# Designing a minibinder against a DUF302 domain-containing protein from Sulfolobaceae

Target sequence: MHIVKCKFSFNECEEKIKNEIKRLNAILFTEIDHKKNAEEVGLELNKCKVLYFGNPKVGTILMQKKIEISYDLPLRVSIWEKDGETYIAYKLPSEIAKEYSIESEVLKKMDEFIQTIISSVT

Starting binder sequence: SNMTLDEVLKLFFDKADNDPTEESVREAYEELKEYAKENGMDDGIDVLDFFYGFEIAIIRAAQ

Predicted structure:
């Protein structure tokens, strides 16, 4: 798992990542707002959100090779605020696929895809 | 004798990496898409379409 500092505020970082996902021809499937969920049960949490994204055609190629990888798909990033700074956590698709002994040419490009998104905000 | 999907994608990615222009990437995409059609690789066409759009987006961002 990789953790990097975003050069923007939490709200800007999230918005720029969402825009980059769209620009790179991918889909934002869902988001989970952990701070909102915590507030709904009366608990405190700094800003924290997980974005789930990718392309179902590419994900299906991997799942056709080994369906168990569905547990770790789609790709995701976690964004959180700590001590006035914003951080992003992610895994590389090639790192995820290694656990399932999957080899495919798409993995290198999927790594480039997420690295492009991360680089746009770091 | 037929290329696998991974081999088709490798040829496309190698072209995009070595000659990152919209014209060259489009030409490689059209050639490999035609190969995929002729060989009944319907899933390969869909994947090639996605990565074509991704490569074009990268090229345009660098302009």
């Amino acid at each position: 798992m990789h953790i990097v500092k975003c050069k923007f505020s939490f709200n800007e970082c999230e918005e720029k990542i969402k825009n980059e996902i769209k620009r790179l021809n991918a889909i934002l499937f869902t988001e989970i707002d952990h701070k909102k969920n915590a507030e709904e049960v009366g608990l405190e949490l700094n800003k924290c959100k997980v974005l789930y994204f990718g392309n179902p055609k590419v994900g299906t190629i991997l799942m056709q090779k080994k369906i168990e990888i569905s547990y770790d798909l789609p790709l995701r990033v976690s964004i959180w605020e700590k001590d006035g700074e914003t951080y992003i956590a992610y895994k590389l698709p090639s790192e995820i696929a290694k656990e399932y002994s999957i080899e495919s040419e798409v993995l290198k490009k999927m790594d480039e895809f997420i690295q492009t998104i991360i680089s746009s905000v770091t | 004798s037929n290329m696998t999907l991974d081999e088709v994608l490798k040829l496309f990615f190698d072209k995009a990496d070595n000659d990152p222009t919209e014209e060259s990437v489009r030409e490689a995409y059209e050639e490999l898409k035609e190969y995929a059609k002729e060989n009944g690789m319907d899933d390969g066409i869909d994947v090639l379409d996605f990565f074509y759009g991704f490569e074009i987006a990268i090229i345009r961002a660098a302009q």

Every structure and outcome here was predicted, and none was measured.

## Trial 1: Asp6→Glu, Lys10→Glu, Phe51→Leu

In the starting binder, the first baseline, Asp6 of helix 1 formed a salt bridge with target Lys65 and hydrogen bonds to target Ser104 and the Glu105 backbone. Binder Lys10 rested against target Glu105, and Phe51 of binder helix 3 met target Val58, Val106 and Lys109.

The variant scored below the baseline and was dropped. No reliable pose emerged, so contacts could not show which replacement mattered.

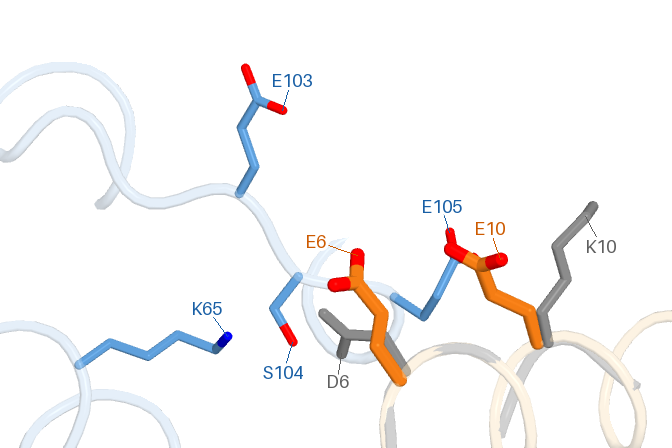
Asp6→Glu and Lys10→Glu on the baseline pose near target Lys65, Ser104 and Glu105, with old side chains gray, new ones orange and target residues blue. These views use one predicted model apiece and draw its polar contacts as dashes; the discussion ignores those that don't recur across predictions.

## Trial 2: Asp43→Glu, Phe50→Leu, Phe51→Met

On binder helix 3, Asp43 grazed target Gln64, while Phe50 lay against target Asn25, Asn55 and Val58. Its neighbor Phe51 shared that valine.

These replacements scored below the baseline and were discarded. Placement on the target was uncertain. Perhaps flexible aliphatic side chains could not reproduce the broad packing surface of the adjacent rings.

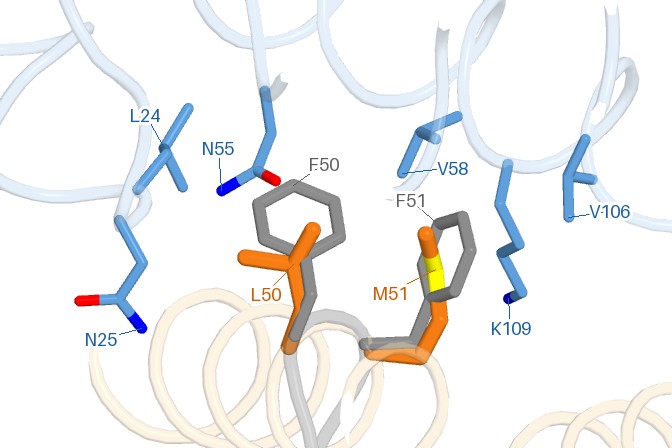
Phe50→Leu and Phe51→Met near target Asn25, Asn55, Val58 and Val106.

## Trial 3: Asn2→Pro

Asn2, in the binder's opening loop, had no lasting contact with the target.

Proline scored about level with the baseline, which stayed in place. It made no steady contact either, suggesting that this loop tolerated a stiffer backbone. Elsewhere, binder Asp6 lost its hydrogen bond to target Ser104 at no evident cost.

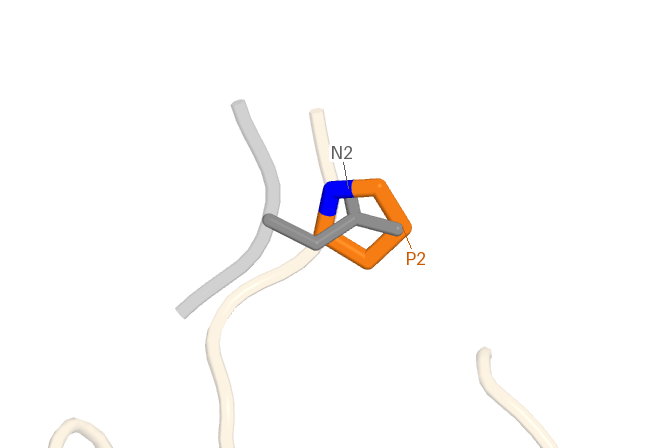
Asn2→Pro, with no target residue close enough to draw.

## Trial 4: Phe51→Leu, Phe54→His, Glu55→Gln

Along binder helix 3, Phe51 touched target Val58, Val106 and Lys109, Phe54 covered target Leu24 and Phe113, and Glu55 paired with the charge of target Lys109.

The combination scored far below the baseline and was set aside. It yielded no dependable pose. Reduced hydrophobic packing and the removal of a negative charge were both plausible causes.

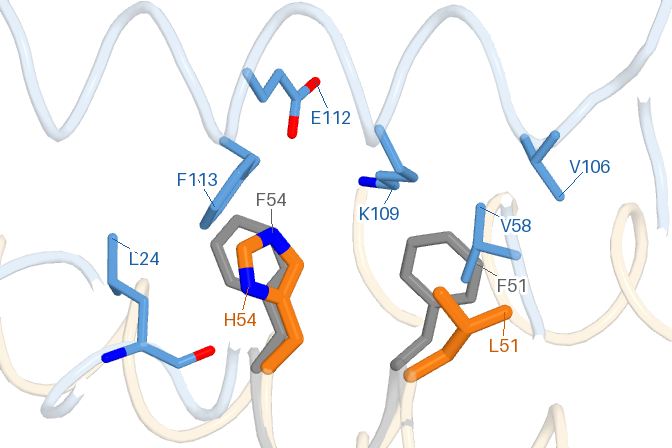
Phe54→His and Phe51→Leu near target Leu24, Val58, Val106 and Phe113.

## Trial 5: Asp6→Asn, Leu9→Ala, Asp17→Arg

On binder helix 1, Asp6 bridged to target Lys65, and Asp17 to target Lys108 and Lys109. Between them, Leu9 brushed target Glu105 and Val106.

The result scored roughly even with the baseline and was not adopted. The binder took a different pose, in which none of the new residues steadily touched the target. The tie therefore did not show that the aspartates were dispensable in the original pose.

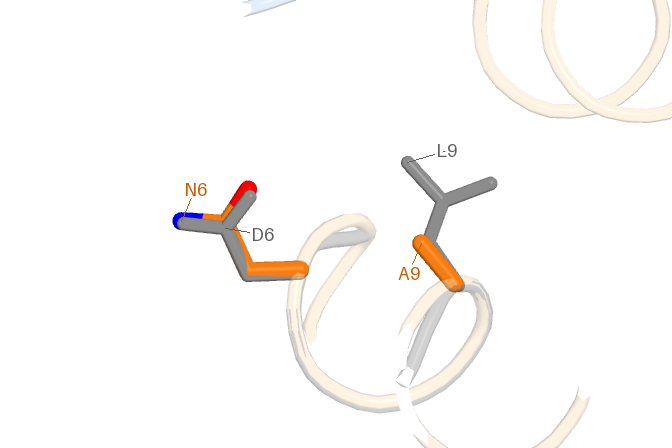
Asp6→Asn and Leu9→Ala, with the old binder laid onto the new pose and no target residue near enough to draw.

## Trial 6: Ala36→Leu, Phe54→Leu, Ile58→Lys

Ala36 of binder helix 2 made no persistent target contact. On helix 3, Phe54 sat against target Leu24 and Phe113, while Ile58 only skimmed target Arg23 and Leu24.

This variant scored above the baseline and replaced it. Binder Leu54 kept the ring's hydrophobic partners, and Phe50 gained contact with target Phe113. Binder Lys58 formed a salt bridge with target Glu112, despite lying near the positive target Lys109. Trading a marginal contact for a charge pair may have helped, although no replacement was tested alone.

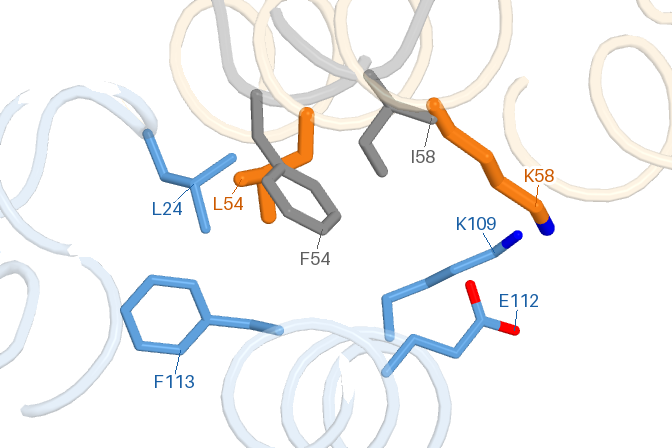
Phe54→Leu and Ile58→Lys near target Leu24, Lys109, Glu112 and Phe113.

## Trial 7: Asp6→Asn, Leu54→Val, Lys58→Tyr

In the new baseline, binder Asp6 and Lys58 formed salt bridges with target Lys65 and Glu112, respectively. Binder Leu54 touched target Leu24 and Phe113.

Scoring far below the baseline, the variant was rejected. Binder Asn6 merely grazed target Ile61, and Tyr58 leaned on target Glu112 without a complementary charge. The shorter Val54 met target Glu112 and Phe113 but no longer Leu24. Lost salt bridges and poorer hydrophobic coverage probably contributed.

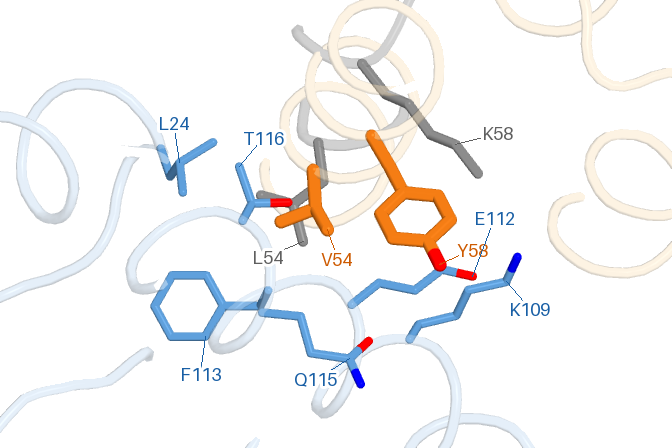
Leu54→Val and Lys58→Tyr near target Leu24, Glu112 and Phe113.

## Trial 8: Asp6→Glu, Phe51→Leu, Lys58→Tyr

These replacements spanned the binder's interface. Asp6 engaged target Lys65 and Ser104, Phe51 lay on target Val58, Val106 and Lys109, and Lys58 paired with target Glu112.

The baseline stood, as the variant scored far below it. With no trustworthy pose, the effects of a longer acid, a missing ring and a lost positive charge could not be separated.

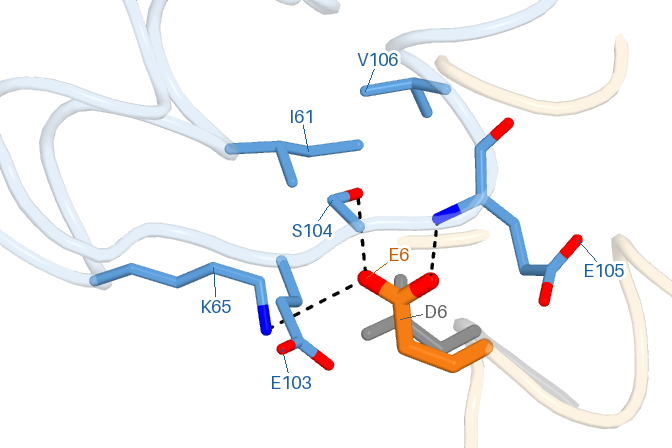
Asp6→Glu near target Ile61, Lys65, Ser104 and Glu105.

## Trial 9: Lys10→Val, Phe50→Met, Phe51→Arg

Binder Lys10 touched target Glu105. The binder's Phe50 and Phe51 together covered a patch that included target Val58, Val106 and Phe113.

The variant scored far below the baseline and was abandoned. Its position was unresolved. Arginine would have brought a positive charge to nonpolar surface beside target Lys109, a likely mismatch, though the other replacements may also have hurt.

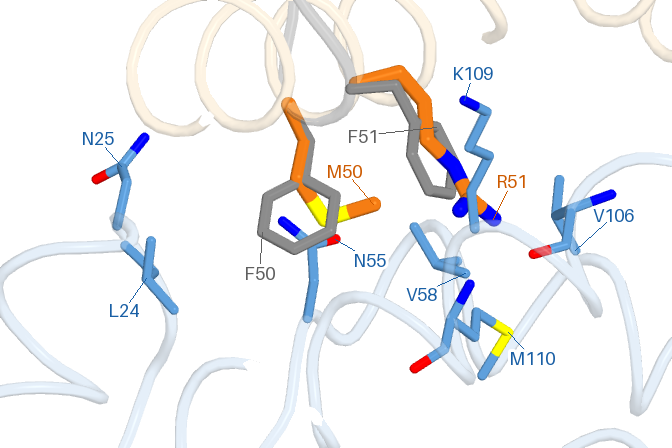
Phe50→Met and Phe51→Arg on the baseline pose near target Val58, Val106 and Lys109.

## Trial 10: Glu31→Val, Glu38→Ala, Asn39→Gln

All three original residues lay on binder helix 2, without steady target contacts.

Together the replacements scored above the baseline and were carried forward. The new residues also stayed off the target, but binder Asp43 gained a salt bridge with target Lys57, while binder Asp17 came near the like-charged target Glu112. An indirect effect on helix stability or overall charge was possible, since direct contacts did not explain the gain.

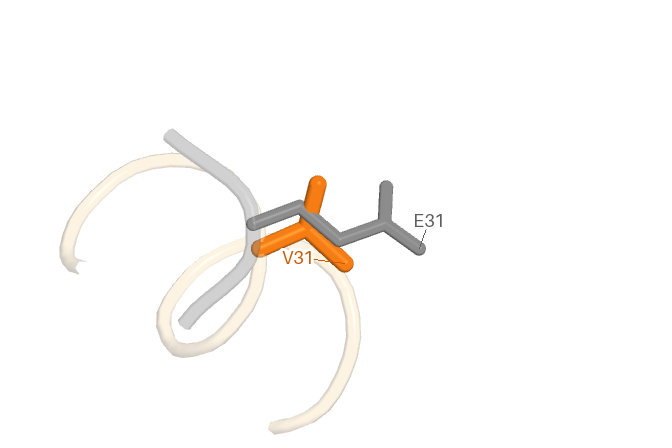
Glu31→Val, with no target residue within drawing range.

## Trial 11: Ile45→Ala

Ile45 belonged to binder helix 3 but did not consistently touch the target.

Alanine scored above the baseline, and this design became the new baseline. Ala45 made no steady target contact either, leaving the improvement unexplained at the interface. Alanine favors helices more than the β-branched isoleucine does, so it may have steadied helix 3.

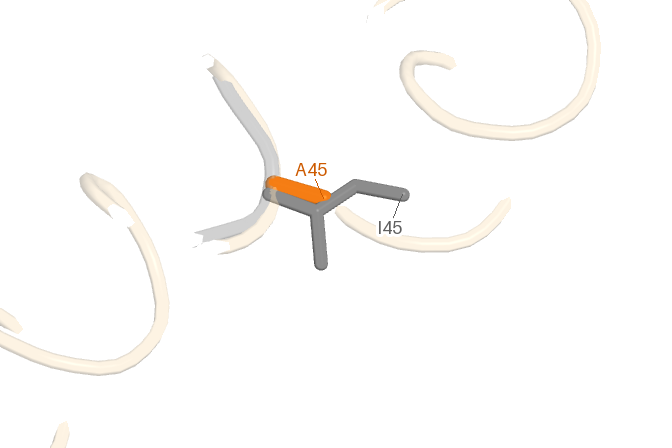
Ile45→Ala, with no target residue close enough to appear.

## Trial 12: Leu54→His, Glu55→Ile, Lys58→Leu

Binder Leu54 covered target Leu24 and Phe113. Binder Glu55 and Lys58 formed salt bridges with target Lys109 and Glu112, respectively.

This set scored far below the baseline and was not kept. The binder's His54 retained only target Phe113, Ile55 scarcely reached target Lys109, and Leu58 settled against target Leu24 and Thr116. The new nonpolar contact apparently could not offset the lost charge pairs and a more polar position 54.

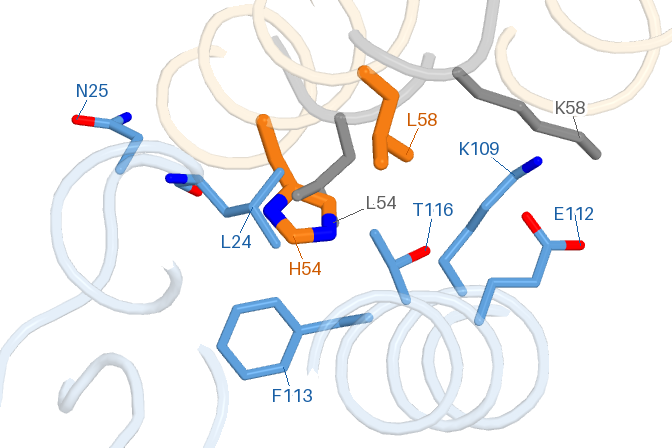
Leu54→His and Lys58→Leu near target Leu24, Glu112, Phe113 and Thr116.

## Trial 13: Glu55→Phe

Binder Glu55 lay along target Lys109 and formed a salt bridge with it, although the negative target Glu112 was close.

On its own, this replacement scored far below the baseline, so glutamate stayed. Phe55 still touched target Lys109 but could not form the salt bridge. Binder Asp17 also lost its bridge to target Lys108, while binder Phe51 gained contact with target Met110. Matching the lysines' charge seemed to matter more than added packing.

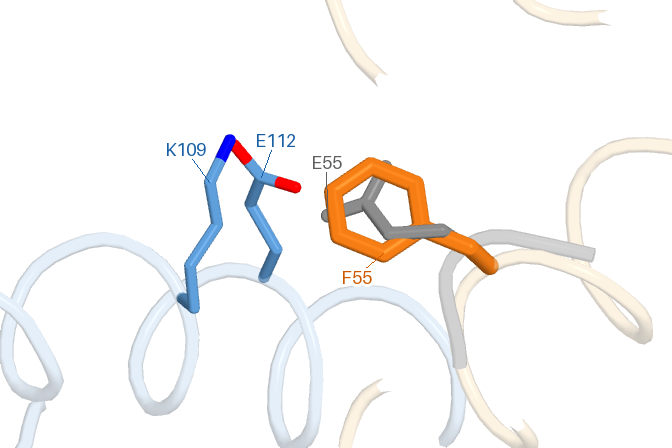
Glu55→Phe near target Lys109 and Glu112.

## Trial 14: Phe51→Met

The ring of binder Phe51 rested on target Val58, Val106 and Lys109.

Methionine scored far below the baseline and was discarded. It kept both target valines but lost Lys109. A rigid, flat ring can lie along a lysine's hydrocarbon stem while covering neighboring residues, which a flexible thioether probably did less well. This isolated change suggested that losing Phe51 had also contributed to earlier declines.

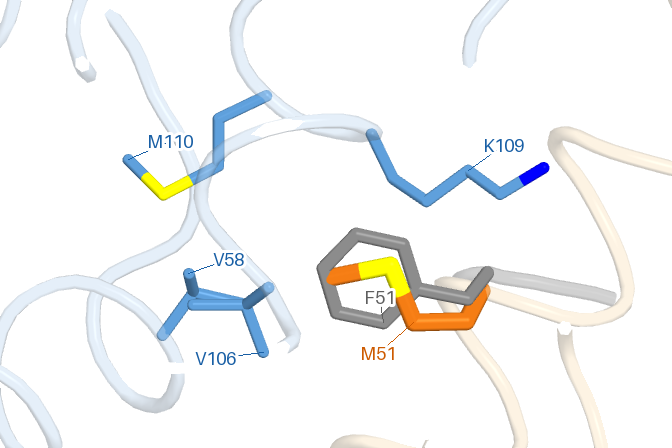
Phe51→Met near target Val58, Val106, Lys109 and Met110.

## Trial 15: Phe50→Ile, Phe51→Thr, Glu55→Trp

Binder Phe50 now spread across target Asn25, Ala26, Asn55, Val58 and Phe113. The binder's Phe51 and Glu55 both met target Lys109.

The variant scored far below the baseline, which was retained. No convincing pose was found. Smaller β-branched residues probably covered the patch poorly, and tryptophan could not supply glutamate's charge.

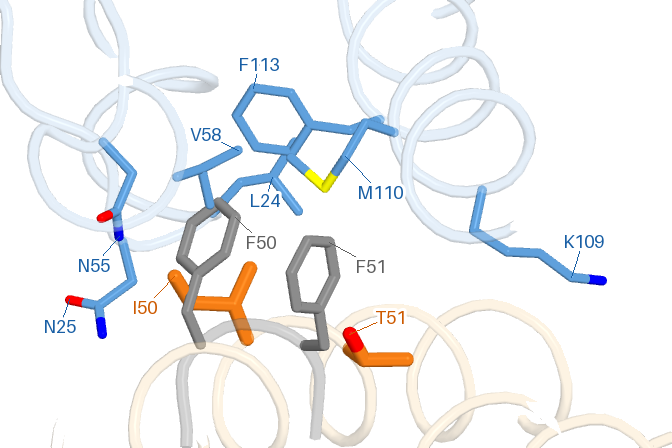
Phe50→Ile and Phe51→Thr near target Asn25, Val58, Lys109 and Phe113.

## Trial 16: Asp6→Tyr

Asp6 of binder helix 1 still held its salt bridge with target Lys65.

With tyrosine, the design scored far below the baseline and was dropped. Tyr6 hydrogen-bonded to the backbone of target Ile61 and touched target Lys65, Ser104 and Val106. Binder Phe50 and Phe51 reached target Met110, but binder Lys10 left target Glu105, and binder Asp17 lost its bridge to target Lys108. Extra packing again appeared a poor substitute for charge pairing.

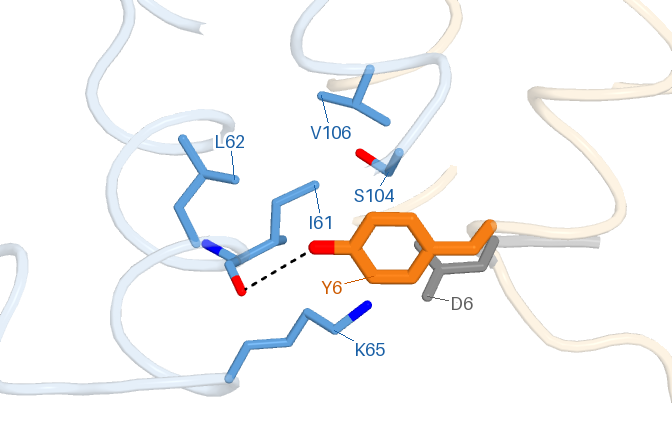
Asp6→Tyr near target Ile61, Lys65, Ser104 and Val106.

## The final design

The best design came from trial 11 and scored far above the start, with a confidently predicted interface. It carried Glu31→Val, Ala36→Leu, Glu38→Ala, Asn39→Gln, Ile45→Ala, Phe54→Leu and Ile58→Lys.

Final binder sequence: SNMTLDEVLKLFFDKADNDPTEESVREAYEVLKEYLKAQGMDDGADVLDFFYGLEIAKIRAAQ

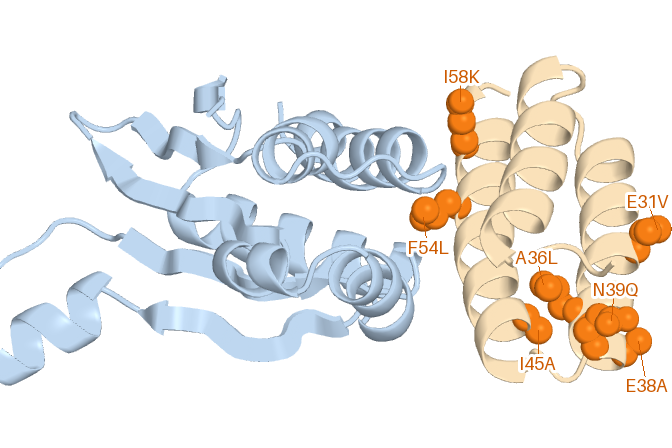
The final complex, with the target pale blue, the binder pale orange and side chains that differ from the start as orange spheres.

## What this target wants from a binder

The predictions favored a hydrophobic center on binder helix 3. The clearest preference was for phenylalanine at 51, against target Val58, Val106 and Lys109. Phenylalanine at 50 and leucine at 54 extended the patch to target Phe113 and Leu24, though their support came only from combined replacements.

Around that center, the predictions favored complementary charges, especially binder Asp6 for target Lys65 and binder Glu55 for target Lys109. The best model also paired binder Asp17 with target Lys108 and Lys109, binder Asp43 and Asp46 with target Lys57, and binder Lys58 with target Glu112. Away from the interface, alanine at 45 was favored, as were the replacements at 31, 38 and 39 as a group.

The predictions argued against removing the ring at binder position 51, and against exchanging the acids at 6 or 55 for aromatic residues, even when new contacts appeared.